# Fitting a nanobody to a Bacteroidota sorting domain

A surface of β-strands and loops, with hydrophobic side chains beside charged ones, poses a mixed chemical problem: a binder must cover the nonpolar groups without leaving buried polar groups unpaired. Here that surface belongs to a secretion system C-terminal sorting domain-containing protein from unclassified Bacteroidota.

Target sequence: MALSPNPALNVVKVLNAQEVERVVFYDTLGRKLASFTQDFETLEISNLPKGILLVEIGTLQGQTEIFKLLKI

Starting nanobody: QVQLVESGGGLVQPGGSLRLSCAASGFTGSIIFMGWYRQAPGKQRELVARFAVGGGTNYADSVKGRFTISGDNAKNTVYLQMNSLKPEDTAVYYCNALIEGAVDPWRLNQYWGQGTQVTVSS

The two are predicted to dock like this:
């Protein structure tokens, strides 16, 4: 799984999202900023703060991956 | 190589308390998160609590107000204080760490401890 684009302005999508059940955004202090449970091709993030975000991607199988994303 | 060493599990009566600890060693990147997951028989592993080195915490709804996660960054150690334990808290508790990758800085590497059994039974 991967995120595109990075850097991201207003929208990001999850590549190879077939088993994804959730995406959660955090700031670098670990505070939750947003959660998404659908529409992983068009995650709207325009209202999130600029800078480095931590993005947790969880699958239906219970696996998780965490990425850095530069929000501009 | 990265090692996560858990301790503090055991058998306790309902209403009791336990304190888990987990120490990380053998890593080369920066630890971003440490935390605890649990897995009861026949269930998927679930997040219990997560501690960010930057100070943020996150808890599962089922443990809020009863469990407290804390960290000692100088020792690369995370603690889980579990109060008011219920039989439903019975599970194997796994320490988890998310550490910056040296090769791919845009991805965190995930590491797991061996697990410690917590049993809450009358």
């Amino acid at each position: 799984m991967a995120l595109s684009p990075n850097p991201a302005l207003n929208v990001v999508k999850v590549l190879n999202a077939q088993e994804v059940e959730r995406v959660v955004f955090y700031d670098t202090l670990g505070r939750k900023l947003a959660s998404f449970t659908q529409d992983f091709e068009t995650l709207e993030i325009s209202n999130l703060p600029k800078g480095i975000l931590l993005v947790e991607i969880g699958t239906l199988q219970g696996q998780t991956e965490i990425f850095k994303l530069l929000k501009i | 190589q990265v090692q996560l060493v858990e301790s503090g599990g055991g058998l306790v009566q309902p209403g009791g308390s336990l304190r888990l600890s987990c120490a990380a060693s053998g890593f080369t990147g920066s630890i971003i998160f440490m935390g605890w997951y649990r897995q009861a028989p026949g269930k998927q592993r679930e997040l219990v609590a997560r501690f960010a080195v930057g100070g943020g915490t996150n808890y599962a709804d089922s443990v809020k107000g009863r469990f407290t996660i804390s960290g000692d960054n100088a020792k690369n150690t995370v603690y889980l204080q579990m109060n008011s334990l219920k039989p439903e808290d019975t599970a194997v508790y796994y320490c988890n760490a998310l550490i910056e990758g040296a090769v791919d800085p845009w991805r965190l590497n995930q590491y797991w401890g061996q697990g410690t059994q917590v049993t809450v039974s009358s």

Residues are numbered sequentially along each chain, not by an antibody scheme. All structures and binding effects are computed estimates, plausible but unmeasured. Each trial makes one mutation in the best design so far and is compared with that design.

## The central patch and its borders

Trial 1 changes binder phenylalanine 33, which rests on target Gly30, Leu54 and Ile66, to aspartate. Predicted affinity is about the same. Asp33 only grazes target Thr28 and Leu54, but new contacts elsewhere may compensate.

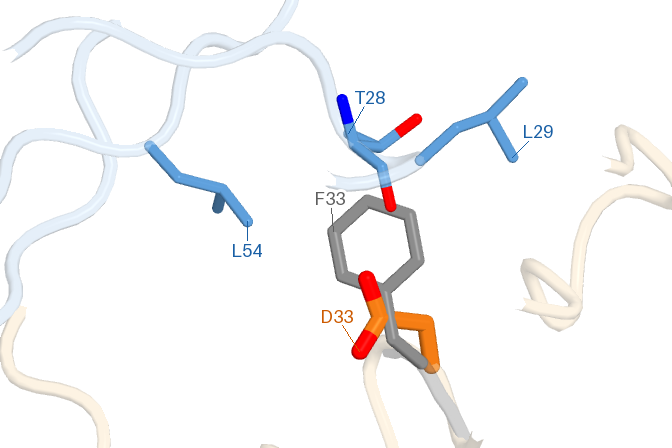
Phenylalanine 33 to aspartate near target Thr28, Leu29 and Leu54, with the old side chain gray, the new one orange and target residues blue. Only one of the repeated predictions is pictured each time, with dashes for its possible hydrogen bonds; the text counts only contacts that most of the models share.

Trial 2 changes binder asparagine 58, in marginal contact with target Tyr26 and Lys32, to histidine. The variant ranks about the same. His58 merely brushes target Gly30, so neither residue seems to contribute much here.

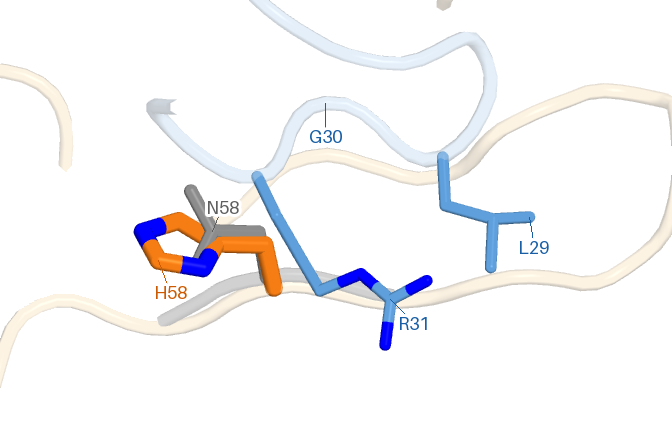
Asparagine 58 to histidine, with target Leu29, Gly30 and Arg31.

In trial 3, binder leucine 98, lying against target Ile66, is mutated to isoleucine. The predicted effect is neutral. The similarly hydrophobic isomer keeps that contact.

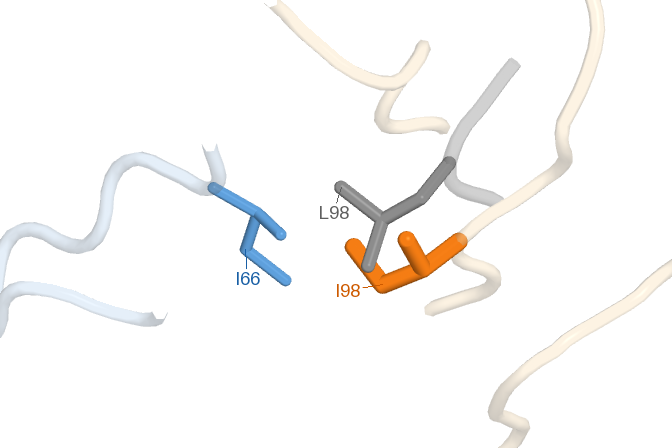
Leucine 98 to isoleucine, with target Ile66.

Trial 4 changes binder isoleucine 32, which just reaches target Leu54, to tyrosine. Predicted affinity holds level, although the ring settles against target Leu54 and Lys68. Added contact alone is apparently not enough.

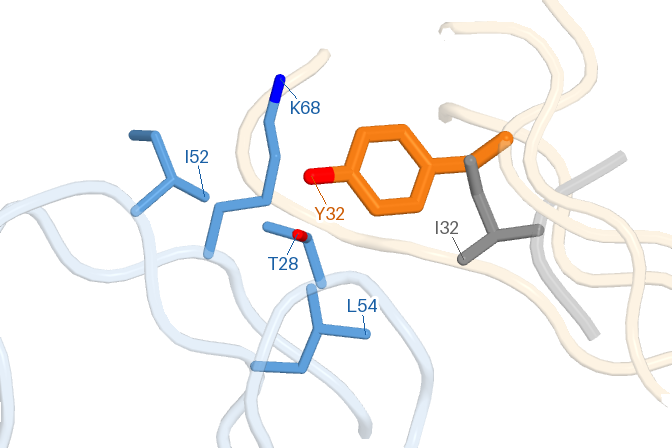
Isoleucine 32 to tyrosine, with target Thr28, Ile52, Leu54 and Lys68.

Trial 5 changes binder arginine 50 to tyrosine. The arginine hydrogen-bonds to target Tyr26 and forms a salt bridge with target Glu56. The mutation is predicted to diminish binding. The variant cannot be placed reliably, but losing the charge pair is a plausible cause. The starting nanobody remains the best design so far.

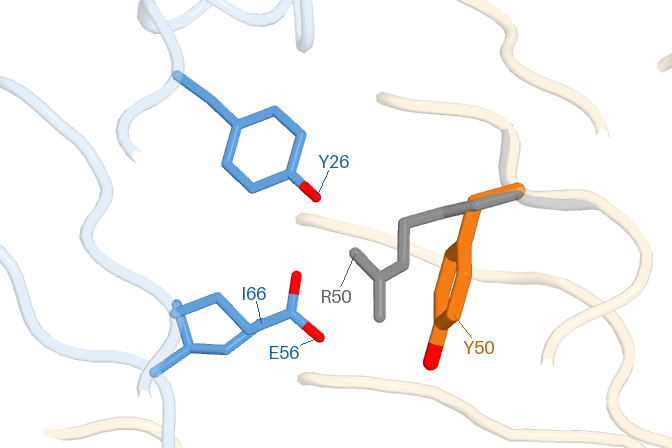
Arginine 50 to tyrosine, overlaid on the earlier pose with target Tyr26, Glu56 and Ile66.

## Loop positions at the periphery

Trial 6 changes binder glycine 54, which skims target Leu29, to glutamate. Predicted affinity is higher, and the mutation is carried forward. Glu54 has no stable target contact, while binder Ala52 now meets target Leu29, suggesting an indirect effect on CDR2.

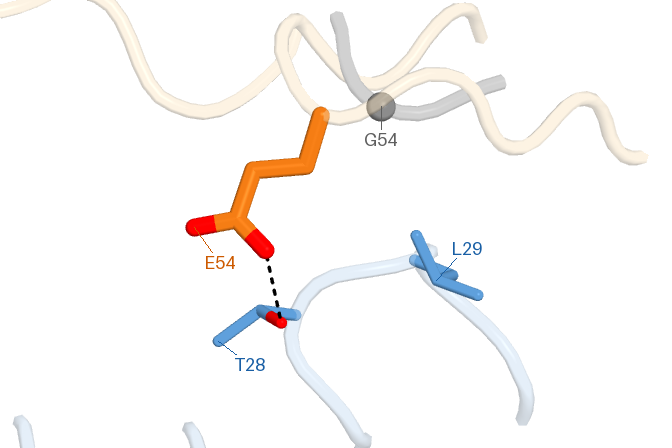
Glycine 54 to glutamate, with target Thr28 and Leu29.

Trial 7 changes binder serine 30, which has no persistent target contact, to glycine. This ranks better and is kept alongside Glu54. The glycine also stays clear of the target, though binder Asn58 gains contact with target Leu29. Greater backbone freedom may help CDR1 settle, but the contacts offer no direct explanation.

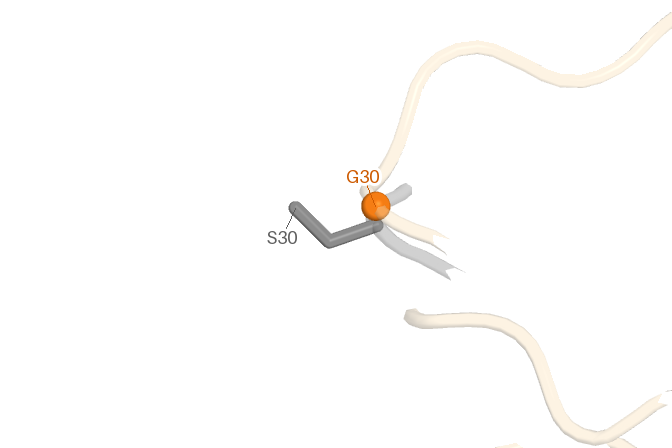
Serine 30 to glycine, with no target residue close enough to draw.

In trial 8, binder valine 103, also without a regular target partner, is mutated to glycine. Predicted binding is essentially unchanged, and Gly103 finds no partner either. Binder Ile32 leaves target Thr28 and Leu54, and binder Arg50 loses a hydrogen bond to the target's Leu29 backbone. New hydrogen bonds from binder Asn58 may offset this.

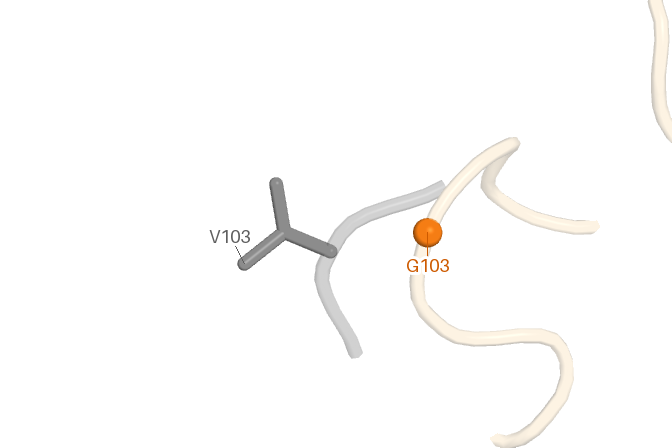
Valine 103 to glycine, with no target residue within drawing range.

## CDR3 along the target strand

Trial 9 changes binder arginine 107 to tryptophan. On the target, the arginine forms a salt bridge with Glu65, leans on Phe67 and hydrogen-bonds to the Met1 backbone. Predicted affinity is far lower. Trp107 holds no lasting contact and the pose shifts, probably because a rigid, neutral ring cannot replace a flexible, charged chain.

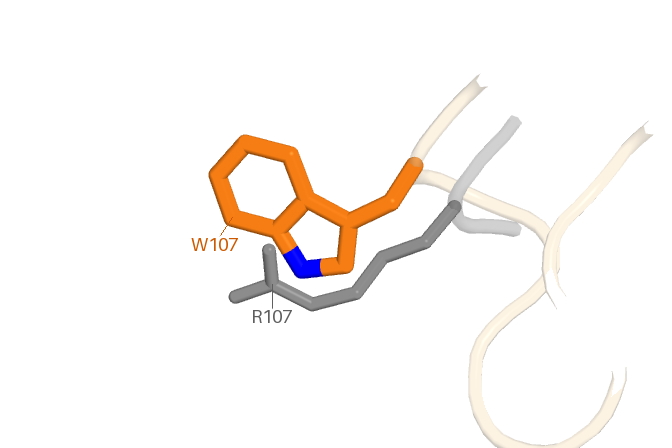
Arginine 107 to tryptophan, with no target residue near enough to show.

Trial 10 changes binder proline 105, which grazes target Lys68, to aspartate. The predicted effect is negative. Despite its opposite charge, Asp105 also only grazes the lysine, and binder Asn58 loses contact with target Leu29. The carboxylate may pay a desolvation cost without earning a salt bridge.

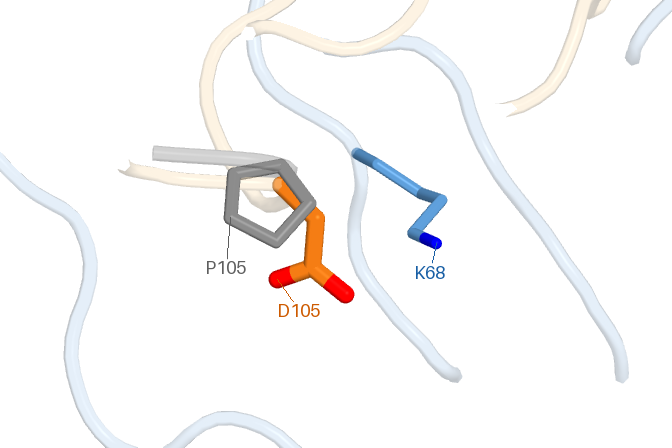
Proline 105 to aspartate, with target Lys68.

Trial 11 changes binder leucine 108 to glutamate. The leucine nestles among target Ile66, Phe67 and Lys68 and shares a backbone hydrogen bond with that isoleucine. The variant ranks far worse. Its pose is uncertain, but placing a charge in this largely nonpolar spot is likely costly.

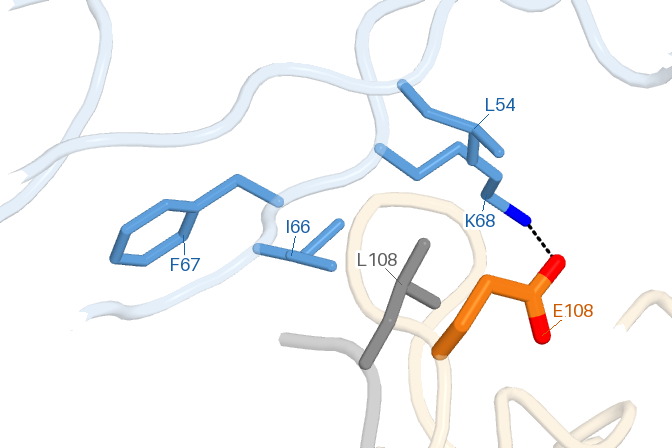
Leucine 108 to glutamate, with target Leu54, Ile66, Phe67 and Lys68.

Trial 12 changes the same leucine 108 to tryptophan. This is expected to reduce affinity greatly. Trp108 reaches target Ile52, Leu54, Ile66 and Lys68, but the pose shifts, and both the backbone hydrogen bond and the contact with target Phe67 disappear. The position therefore seems to select for size as well as hydrophobicity.

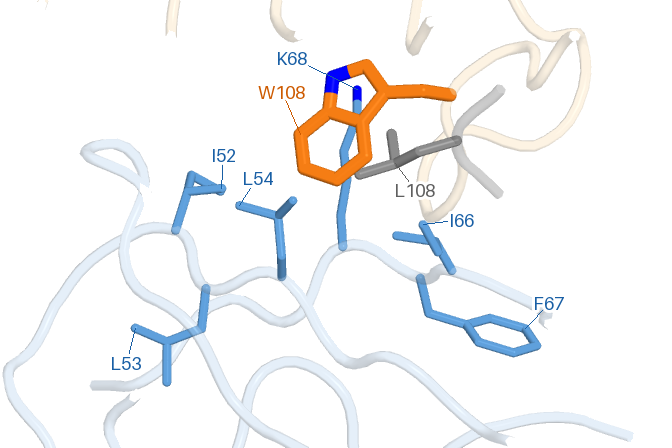
Leucine 108 to tryptophan, with target Ile52, Leu54, Ile66, Phe67 and Lys68.

## The CDR2 and CDR3 flanks

Trial 13 changes binder glycine 56, now only lightly touching target Leu29, to serine. Predicted affinity is lower. Ser56 makes fuller contact with that leucine, while binder Ile32 loses target Thr28. The loop may prefer a backbone shape that glycine adopts more easily.

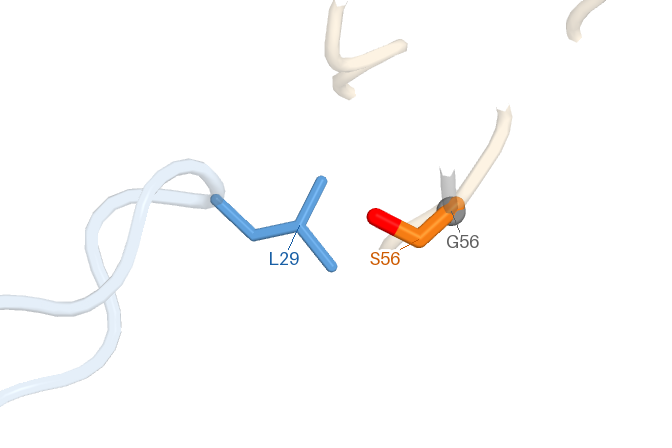
Glycine 56 to serine, with target Leu29.

In trial 14, binder glutamate 100, salt-bridged to target Lys68, is mutated to serine. The predicted effect is strongly negative. Ser100 has no stable target contact, and binder Asn58 parts from target Leu29 and Arg31. Serine likely lacks both the reach and the charge to hold the lysine.

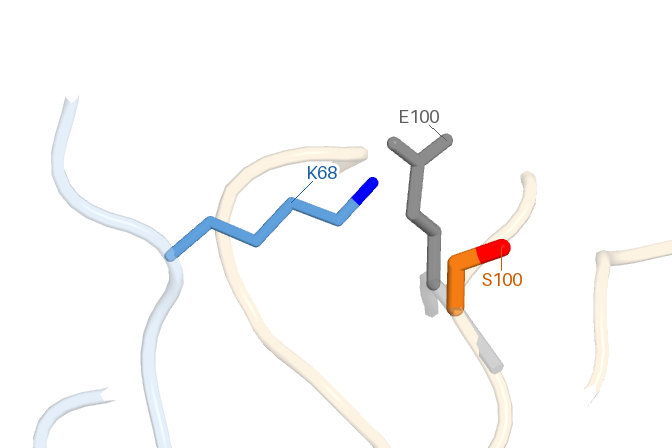
Glutamate 100 to serine, with target Lys68.

Trial 15 changes binder arginine 107, the partner of target Met1, Glu65 and Phe67, to tyrosine. The mutation is predicted to diminish binding sharply. As with tryptophan, the residue disengages and the pose moves, supporting the inference that arginine's charge and shape matter.

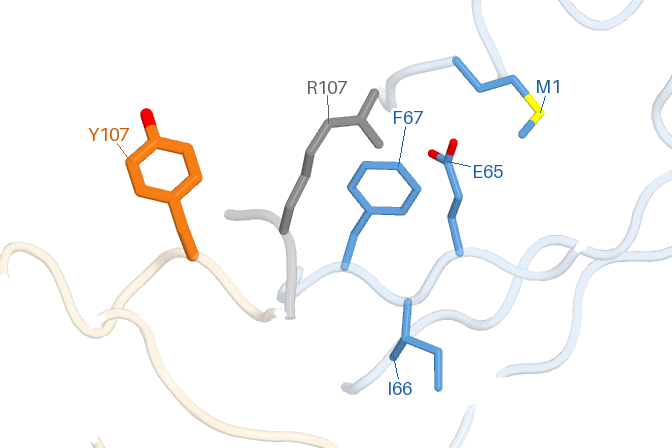
Arginine 107 to tyrosine, with target Met1, Glu65, Ile66 and Phe67.

Trial 16 changes binder proline 105, at the fringe of target Lys68, to glutamine. The variant ranks about the same and is not kept. Gln105 makes similarly faint contact, suggesting that the earlier penalty comes from aspartate itself rather than from losing proline.

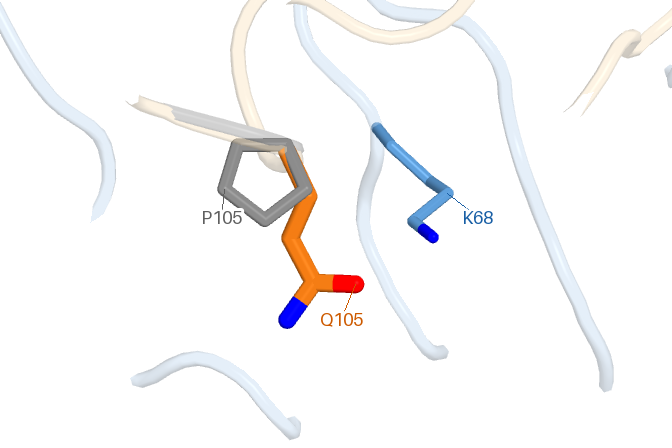
Proline 105 to glutamine, with target Lys68.

Trial 17 changes binder alanine 52, which sits against target Thr28 and Leu29, to tryptophan. The mutation is expected to enhance affinity and is retained. Trp52 spans target Tyr26, Leu29, Gly30 and Leu54. The pose shifts, binder Phe33 trades target Leu54 for Ile66, and binder Arg50 regains its salt bridge with target Glu56. Broader nonpolar burial and the restored charge pair may both contribute.

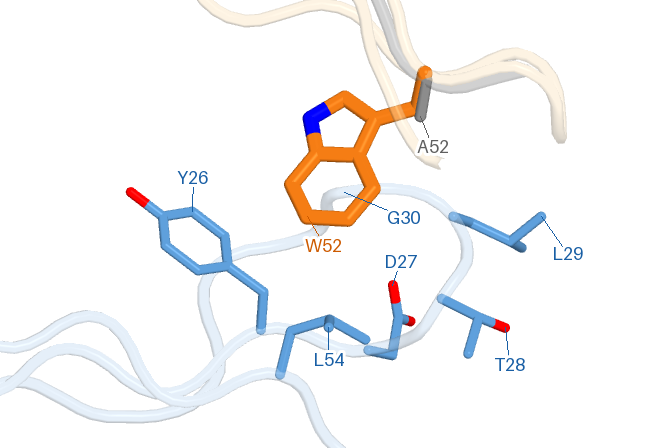
Alanine 52 to tryptophan, with target Tyr26, Thr28, Leu29, Gly30 and Leu54.

## The whole interface

The best design overall combines serine 30 to glycine, alanine 52 to tryptophan and glycine 54 to glutamate. It ranks far better than the starting nanobody, and its interface is predicted with confidence.

Final nanobody: QVQLVESGGGLVQPGGSLRLSCAASGFTGGIIFMGWYRQAPGKQRELVARFWVEGGTNYADSVKGRFTISGDNAKNTVYLQMNSLKPEDTAVYYCNALIEGAVDPWRLNQYWGQGTQVTVSS

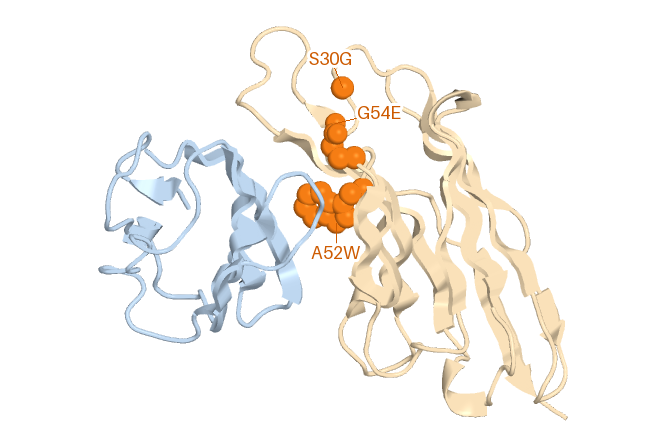
The final complex, with the target pale blue, the binder pale orange and side chains that differ from the start as orange spheres.

Along the target strand from Thr64 to Leu70, the predictions favor a CDR3 with leucine at 108, glutamate at 100 opposite target Lys68, and arginine at 107, although that arginine's contacts are not evident in the final pose. Binder Trp106 covers target Lys68 to Leu70, and binder Gln110 hydrogen-bonds to target Thr64, but neither is tested by mutation. Leucine or isoleucine at binder position 98 suits target Ile66.

Around target Leu29, the predictions favor a CDR2 with a large aromatic at 52, glycine at 56 and glutamate at 54, which finally lies against target Thr28 and Leu29. Binder Arg50 supplies the charge opposite target Glu56. Glycine at binder position 30 appears to help indirectly, while positions 32, 33, 58 and 103 each tolerate the one replacement tried.

The binder mutations that the predictions disfavor are uncharged replacements for the salt-bridging residues at 50, 100 and 107, an acidic or oversized side chain at 108, serine at 56 and aspartate at 105.